Redesigning a Small Binder Against Glutaminase

The surface to picture is a patch of glutaminase. On one side are the strand residues V61, L62, R63, G95, D96 and V97. On the other is a helix carrying Y142, E145, R146, L149 and L150, with W130 in a nearby loop. The binder lays its long first helix across this patch, and a second helix and a loop add contacts at the edge. Every structure here is a computer model, and every verdict on binding is computed from those models, not measured.

Target, glutaminase: MTTASAQLTQAVNDLRGAPKEGLGEQRDSRWRGRRIVRVGEAWHLGVLLLTETHALATAEVLRAADPGRRGYTAESARERAERRAEALRGGFDEGDVVHVGWSVIDVDAVDAGGSSGPLALVDGVPSVRWSTAGGFMPLEAYLRERVPLLRDSSSG

Starting design, our first template: HKLPKSPKFQQRVAAFRREFKFLYKRFKELVRERGIDLDPRRNPEEFERQLKELFREDFPAGEFFSEEDFEYLFKRLLRRAVAAE

Folding the sequences together gives this model.
Amino acid sequence: MTTASAQLTQAVNDLRGAPKEGLGEQRDSRWRGRRIVRVGEAWHLGVLLLTETHALATAEVLRAADPGRRGYTAESARERAERRAEALRGGFDEGDVVHVGWSVIDVDAVDAGGSSGPLALVDGVPSVRWSTAGGFMPLEAYLRERVPLLRDSSSG
Amino acid sequence: HKLPKSPKFQQRVAAFRREFKFLYKRFKELVRERGIDLDPRRNPEEFERQLKELFREDFPAGEFFSEEDFEYLFKRLLRRAVAAE
Repeated sequence: MTTASAQLTQAVNDLRGAPKEGLGEQRDSRWRGRRIVRVGEAWHLGVLLLTETHALATAEVLRAADPGRRGYTAESARERAERRAEALRGGFDEGDVVHVGWSVIDVDAVDAGGSSGPLALVDGVPSVRWSTAGGFMPLEAYLRERVPLLRDSSSG
Repeated sequence: HKLPKSPKFQQRVAAFRREFKFLYKRFKELVRERGIDLDPRRNPEEFERQLKELFREDFPAGEFFSEEDFEYLFKRLLRRAVAAE
């Protein structure tokens, strides 16, 4: 049985050259205000984000965008516009897809029988909860489906 | 309907298309495995509604597109997927 660690390492190798999305971290500063600072980039595979060295669980996704001059009447719309502007202030470009609030998956813990983020062993098989409604599927199958979709789009 | 043509927008469309391809396959398998009587040709409105609900659960479409652009792209991709079968 191939470990989750080995499967994810192989996925990273297969994804070199494929398009990545931005990784941001929320920063609050008295002098510079709130920003979502660009700290890296990752390959986005549904519930997973992969970097050269880490597997991350997705959380909030936003588009870096200037709110423009349009006034927002709803509080949720104003809040979303501010979040998008925070990403611009943090070094992202207009239109970038940005992930925030992501967390590092402890893949070794999963391979030892625990769980971390969307990953766990199900009947001894490394598995991913790919959807709240859909439940778990084998991680190997998940990667086999997702990795070529991302890699092939970069060639096409 | 007219879509933006910027490179960043096209990158977001590509990400959306990839997610759609994955979820369409998974949704059809779920429907089959659970014995649900739901077919995109016999029940097009209900099929679309449920697939869209699953899609919005796992893909933050509002950050990628306006609601109008999302609806256009989703329907176009769904029509193509059904026709290819």

1. The first candidate carries three mutations, R18V, F22W and L54G. In the template, the binder's R18 lies against the target's L149, L150 and S153 and hydrogen-bonds to S153. F22 sits against Y142, E145 and R146, and L54 rests on W130. Predicted affinity after R18V, F22W and L54G stands far below that of the running best, so the template stays. The model finds no dependable placement for the new side chains. One plausible factor is that glycine has no side chain to cover W130, but the three changes can't be separated.

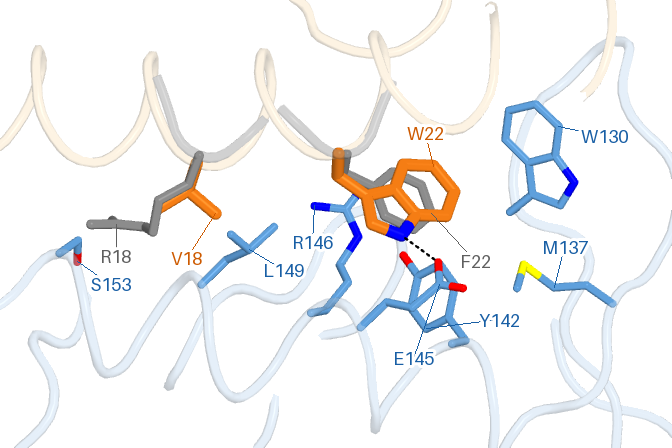
Binder mutations R18V and F22W near the target's W130, Y142, E145, R146, L149 and S153, with the old side chains gray, the new ones orange and the target blue. In every panel, a dashed line is a polar contact in that particular model; the description keeps to bonds found in a majority of the models.

2. The next candidate has K8T, L30Y and D58M. K8 packs on the target's G95 and forms a salt bridge with D96. L30 touches W130 and G134, while D58 has no steady contact. The predicted annotation for the binder is that K8T, L30Y and D58M make it bind the target no differently, and the template is kept. T8 loses its contacts, Y30 keeps L30's and adds a hydrogen bond to the backbone of A133, and M58 reaches H44 and G46. The pose shifts, and the binder's S6 now hydrogen-bonds to D96, which perhaps offsets the lost salt bridge.

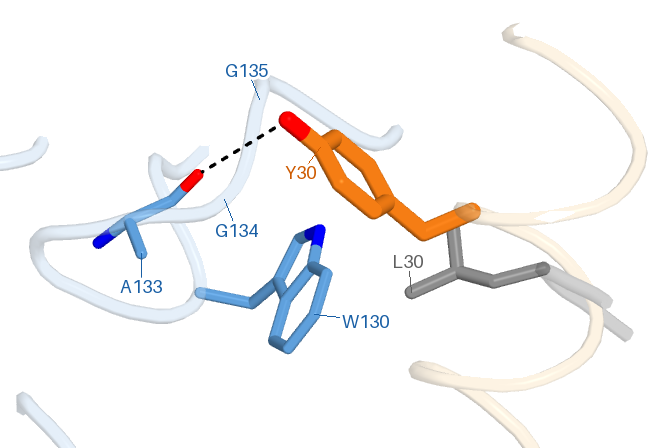
Binder mutation L30Y beside the target's W130, A133, G134 and G135.

3. Now K21M and R26I. K21 packs on the target's L149. R26 lies against W130 and M137 and pairs its positive charge with E145. With K21M and R26I, the overall complex seems far more loosely bound, by prediction, and the template doesn't change. The new contacts can't be read with confidence. Isoleucine has no charge to offer E145, a likely part of the loss, though K21M came along with it.

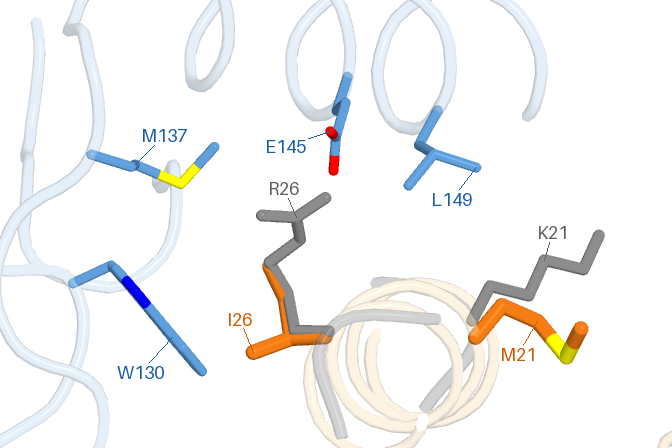
Binder mutations K21M and R26I near the target's W130, M137, E145 and L149.

4. This candidate combines R26Q, R34H and F65Y. R26 has the contacts just described, R34 hydrogen-bonds to the backbone of the target's A133, and F65 touches nothing steadily. In the R26Q, R34H and F65Y variant, the predicted bond with the target is far weaker than in the running best, and the template holds. Again the modelled interface is too uncertain to interpret. Glutamine is polar but neutral, so losing the charge pairing with E145 may contribute.

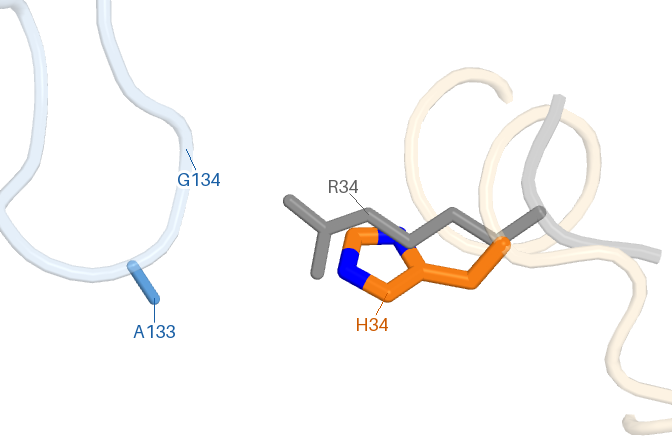
Binder mutation R34H near the target's A133 and G134.

5. Here we have R26F, E57D and F64E. R26 is as before, E57 only grazes the target's S131 and T132, and F64 packs on V61 and V97. With R26F, E57D and F64E, the binder likely ranks far below the running best, and we return to the template. No reliable contacts emerge. Placing a charged glutamate where F64 met two valines probably hurts, but R26F changes at the same time.

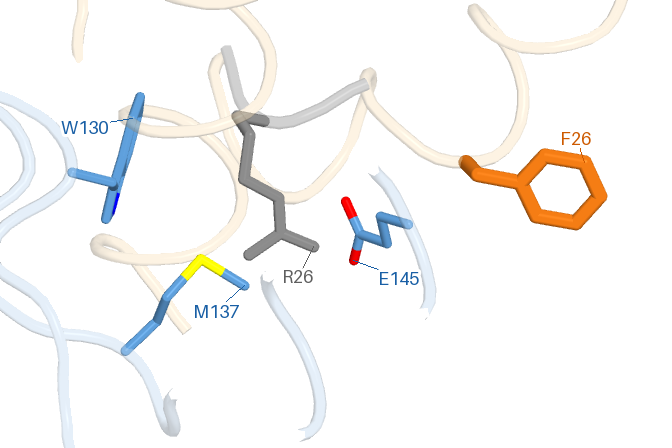
Binder mutation R26F near the target's W130, M137 and E145.

6. The mutations are K8Y, E19A and R34L. K8 holds G95 and D96, E19 forms a salt bridge with the target's R146, and R34 bonds to the backbone of A133. Once K8Y, E19A and R34L are made, the binder is predicted to grip the target far more loosely than the running best does, so the template remains. The model doesn't commit to a binding arrangement. All three replacements are uncharged, so the likely cost is in lost polar pairings, with no way to divide it among them.

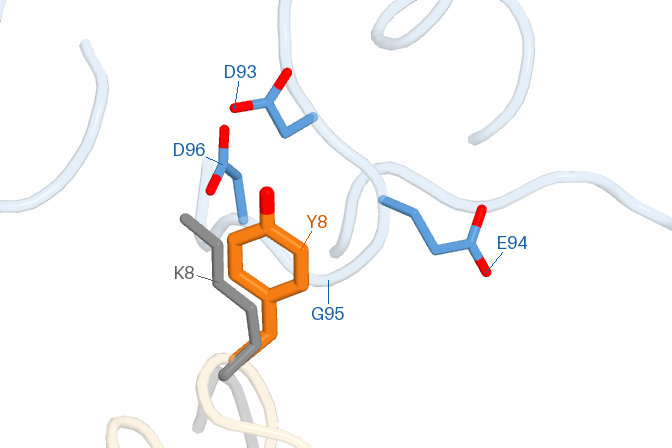
Binder mutation K8Y near the target's D93, E94, G95 and D96.

7. Next come K8R, R34E and E57V, at three positions we have already met. K8 pairs with D96, R34 reaches the backbone of A133, and E57 makes only slight contact. Predicted affinity after K8R, R34E and E57V stands far below that of the running best, and the template stands. This time the contacts are legible. R8 keeps G95 and D96 and adds a hydrogen bond to the backbone of E94, but E34 and V57 have no steady contact. The loss of R34's hydrogen bond is therefore a likelier culprit than K8R, though not a proven one.

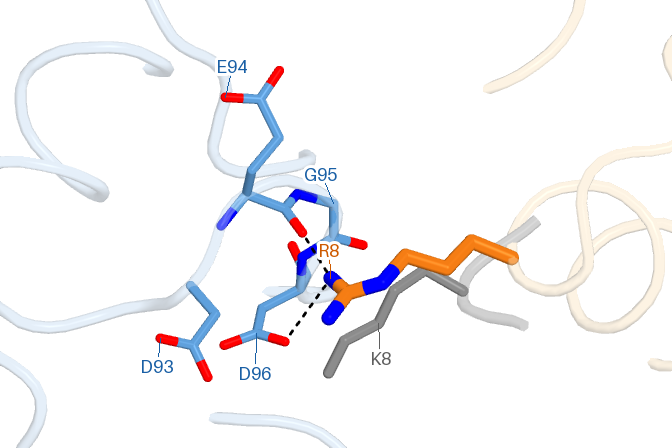
Binder mutation K8R near the target's D93, E94, G95 and D96.

8. This candidate pairs E19M with F22Y. E19 bridges to the target's R146, and F22 packs on Y142, E145 and R146. The predicted annotation for the binder is that E19M and F22Y make it bind the target much worse, and the template is unchanged. The pose is too unsure to show new contacts. Methionine can't supply the negative charge that faced R146, which may explain part of the drop.

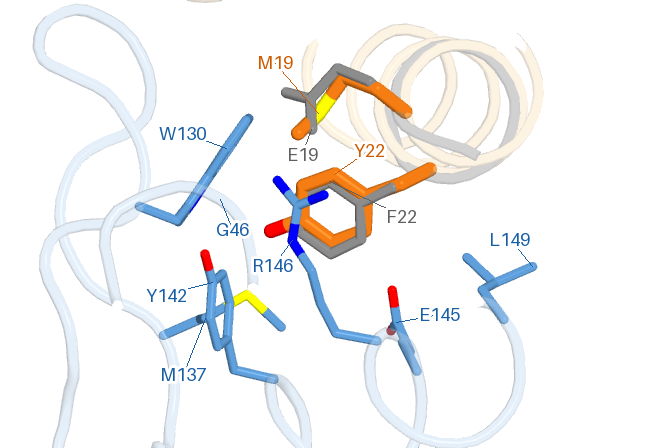
Binder mutations E19M and F22Y near the target's G46, W130, M137, Y142, E145, R146 and L149.

9. Now K8F, F22W and R26K. K8 pairs with D96, F22 packs on Y142, E145 and R146, and R26 covers W130 and M137 while pairing with E145. With K8F, F22W and R26K, the overall complex seems far more loosely bound, by prediction, and the template is retained. The contacts are unresolved. R26K preserves the positive charge, so charge at that position can't be the whole story; K8F, which removes one, may matter too.

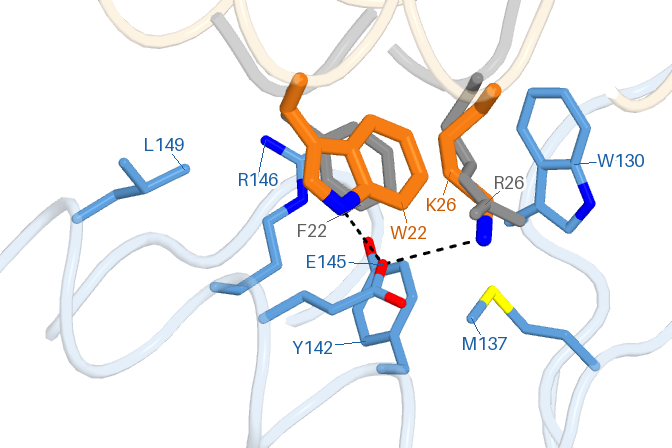
Binder mutations F22W and R26K near the target's W130, M137, Y142, E145, R146 and L149.

10. The mutations are R18I, L54V and F65Q. R18 touches L149, L150 and S153, L54 covers W130, and F65 has no steady contact. In the R18I, L54V and F65Q variant, the predicted bond with the target is far weaker than in the running best, and the template carries on. The model offers no trustworthy view of the new side chains. Isoleucine can't make R18's hydrogen bond to S153, one possible reason among several.

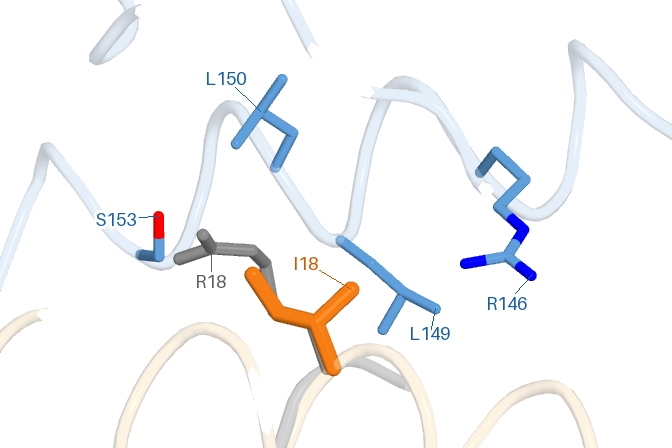
Binder mutation R18I near the target's R146, L149, L150 and S153.

11. Two mutations here, K21R and D58N. K21 packs on the target's L149, and D58 has no steady contact. With K21R and D58N, the binder likely ranks far above the running best, and this candidate becomes the new template. R21 still packs on L149, and N58 hydrogen-bonds to S131. E63 now packs on R63, while G62 loses a backbone hydrogen bond to R84. The new bond from N58 is the clearest gain, but the two mutations were not tested apart.

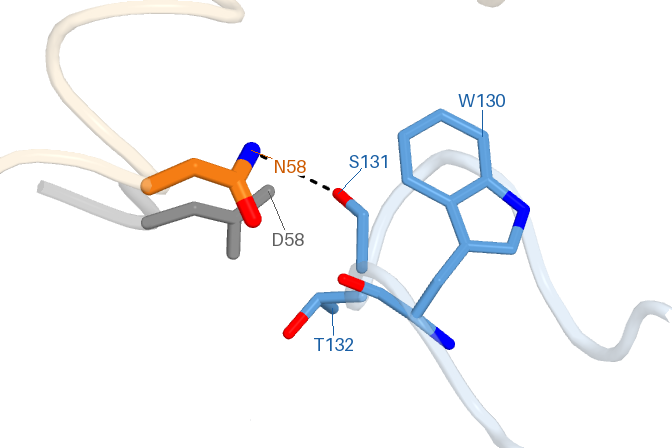
Binder mutation D58N near the target's W130, S131 and T132.

12. On the new template, the mutations are F22Y, E57I and P60A. F22 now packs on W130 as well as Y142, E145 and R146. E57 grazes S131 and A133, and P60 packs on V61. Once F22Y, E57I and P60A are made, the binder is predicted to grip the target far more loosely than the running best does, and the template stays. Y22 hydrogen-bonds to E145 but leaves W130 and Y142, A60 keeps V61, and I57 has only passing contacts. The pose shifts, and K8 loses G95 and D96. That lost charge pairing probably costs more than the new bond returns.

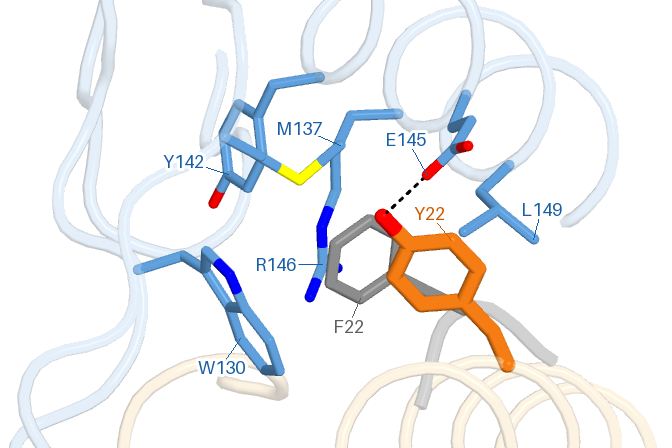
Binder mutation F22Y near the target's W130, M137, Y142, E145, R146 and L149.

13. This candidate has K8N and E63G. K8 pairs with D96. E63 packs on L62, R63 and R80, forms salt bridges with R80 and R84, and hydrogen-bonds to the backbone of R63. Predicted affinity after K8N and E63G stands below that of the running best, a plain loss rather than a large one, and the template is kept. N8 holds G95 and bonds to the backbone of E94, without the salt bridge. G63 keeps only a backbone-to-backbone hydrogen bond with R63. Both mutations remove charges that were paired, the likely reason.

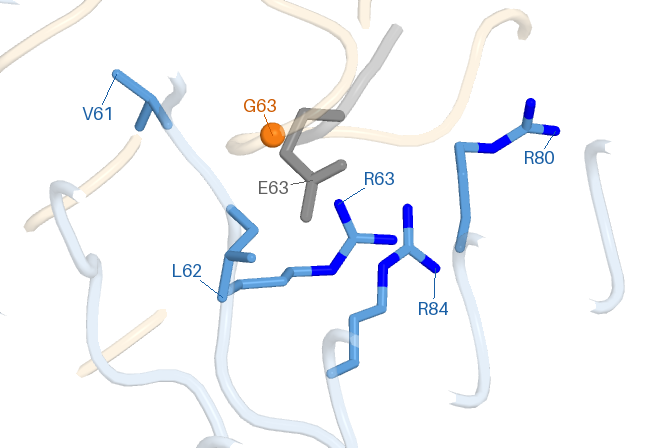
Binder mutation E63G near the target's V61, L62, R63, R80 and R84.

14. Now R18E and L54V. R18 touches L149, L150 and S153, and L54 packs on W130. The predicted annotation for the binder is that R18E and L54V make it bind the target much worse, so the template holds. E18 keeps L149 and the hydrogen bond to S153 but gives up L150. V54 has no steady contact. Valine is smaller than leucine, so uncovering W130 is a reasonable suspect, alongside the reversed charge at position 18.

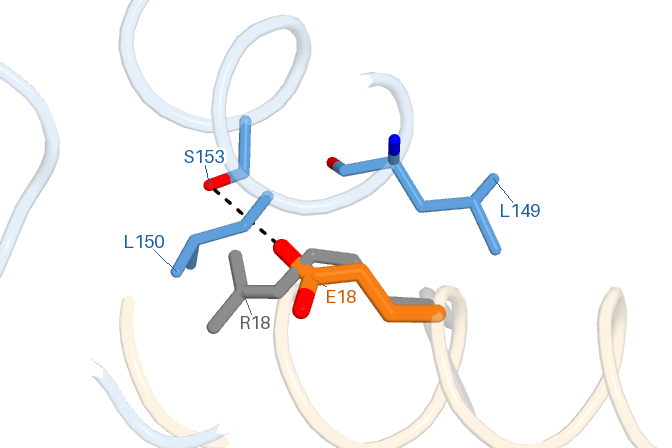
Binder mutation R18E near the target's L149, L150 and S153.

15. The pair here is R18M and F22D. R18 has the same three neighbors, and F22 packs on W130, Y142, E145 and R146. With R18M and F22D, the overall complex seems far more loosely bound, by prediction, and the template doesn't move. No firm contacts can be assigned. Aspartate lacks the aromatic ring and adds negative charge near E145, a probable penalty, with R18M's share unknown.

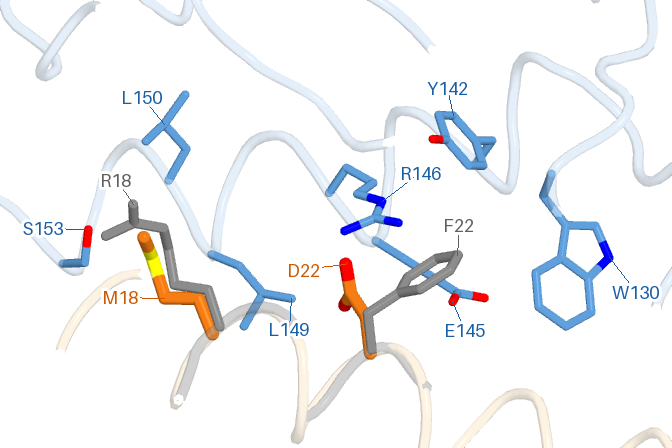
Binder mutations R18M and F22D near the target's W130, Y142, E145, R146, L149, L150 and S153.

16. This candidate has P4D, Q11A and R12Y. Neither P4 nor Q11 has a steady contact. R12 packs on the target's R63, placing two positive charges close together. In the P4D, Q11A and R12Y variant, the predicted bond with the target is stronger than in the running best, and the candidate becomes the template. D4 and A11 still touch nothing steadily. Y12 keeps R63, adds V97 and hydrogen-bonds to the backbone of G95. Relief of the like-charge clash is a likely reason, though the other two mutations can't be ruled out.

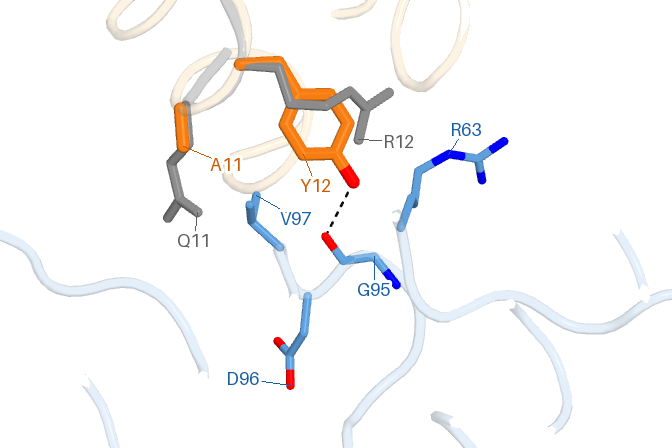
Binder mutations Q11A and R12Y near the target's R63, G95, D96 and V97.

That template is the best design overall, predicted to bind far better than the start. It differs by P4D, Q11A, R12Y, K21R and D58N.

Final design: HKLDKSPKFQAYVAAFRREFRFLYKRFKELVRERGIDLDPRRNPEEFERQLKELFRENFPAGEFFSEEDFEYLFKRLLRRAVAAE

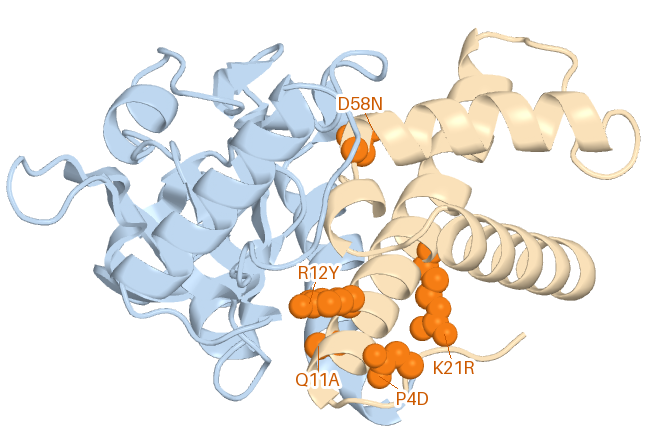
The whole final complex, with the target pale blue, the binder pale orange and the side chains that differ from the start shown as orange spheres.

So what does this target want from a binder? The predictions favor a first helix that matches charge with charge and covers W130. At position 22, keep phenylalanine: tryptophan, tyrosine and aspartate all appear in much weaker candidates, though always with other mutations. The same caution applies to arginine at 18, 26 and 34, where every replacement tried came with a large loss.

Keep a negative charge at 19, facing R146, and at 63, facing R84. Keep leucine at 54 over W130, and a hydrophobic residue at 64 by the valines. At 12, near R63, an uncharged aromatic that can hydrogen-bond looks better than another positive charge. At 21, arginine serves well against L149.

Some positions are more forgiving. Lysine at 8 suits D96, yet threonine there came out level when S6 took over part of the job. Tyrosine at 30 was also tolerated in that candidate. Asparagine at 58 came with a large gain, but its bond to S131 is not among the final design's steady contacts, so its role stays open.

What to avoid, then, is stripping charge from paired positions, shrinking the cover over W130, and putting positive charge beside R63.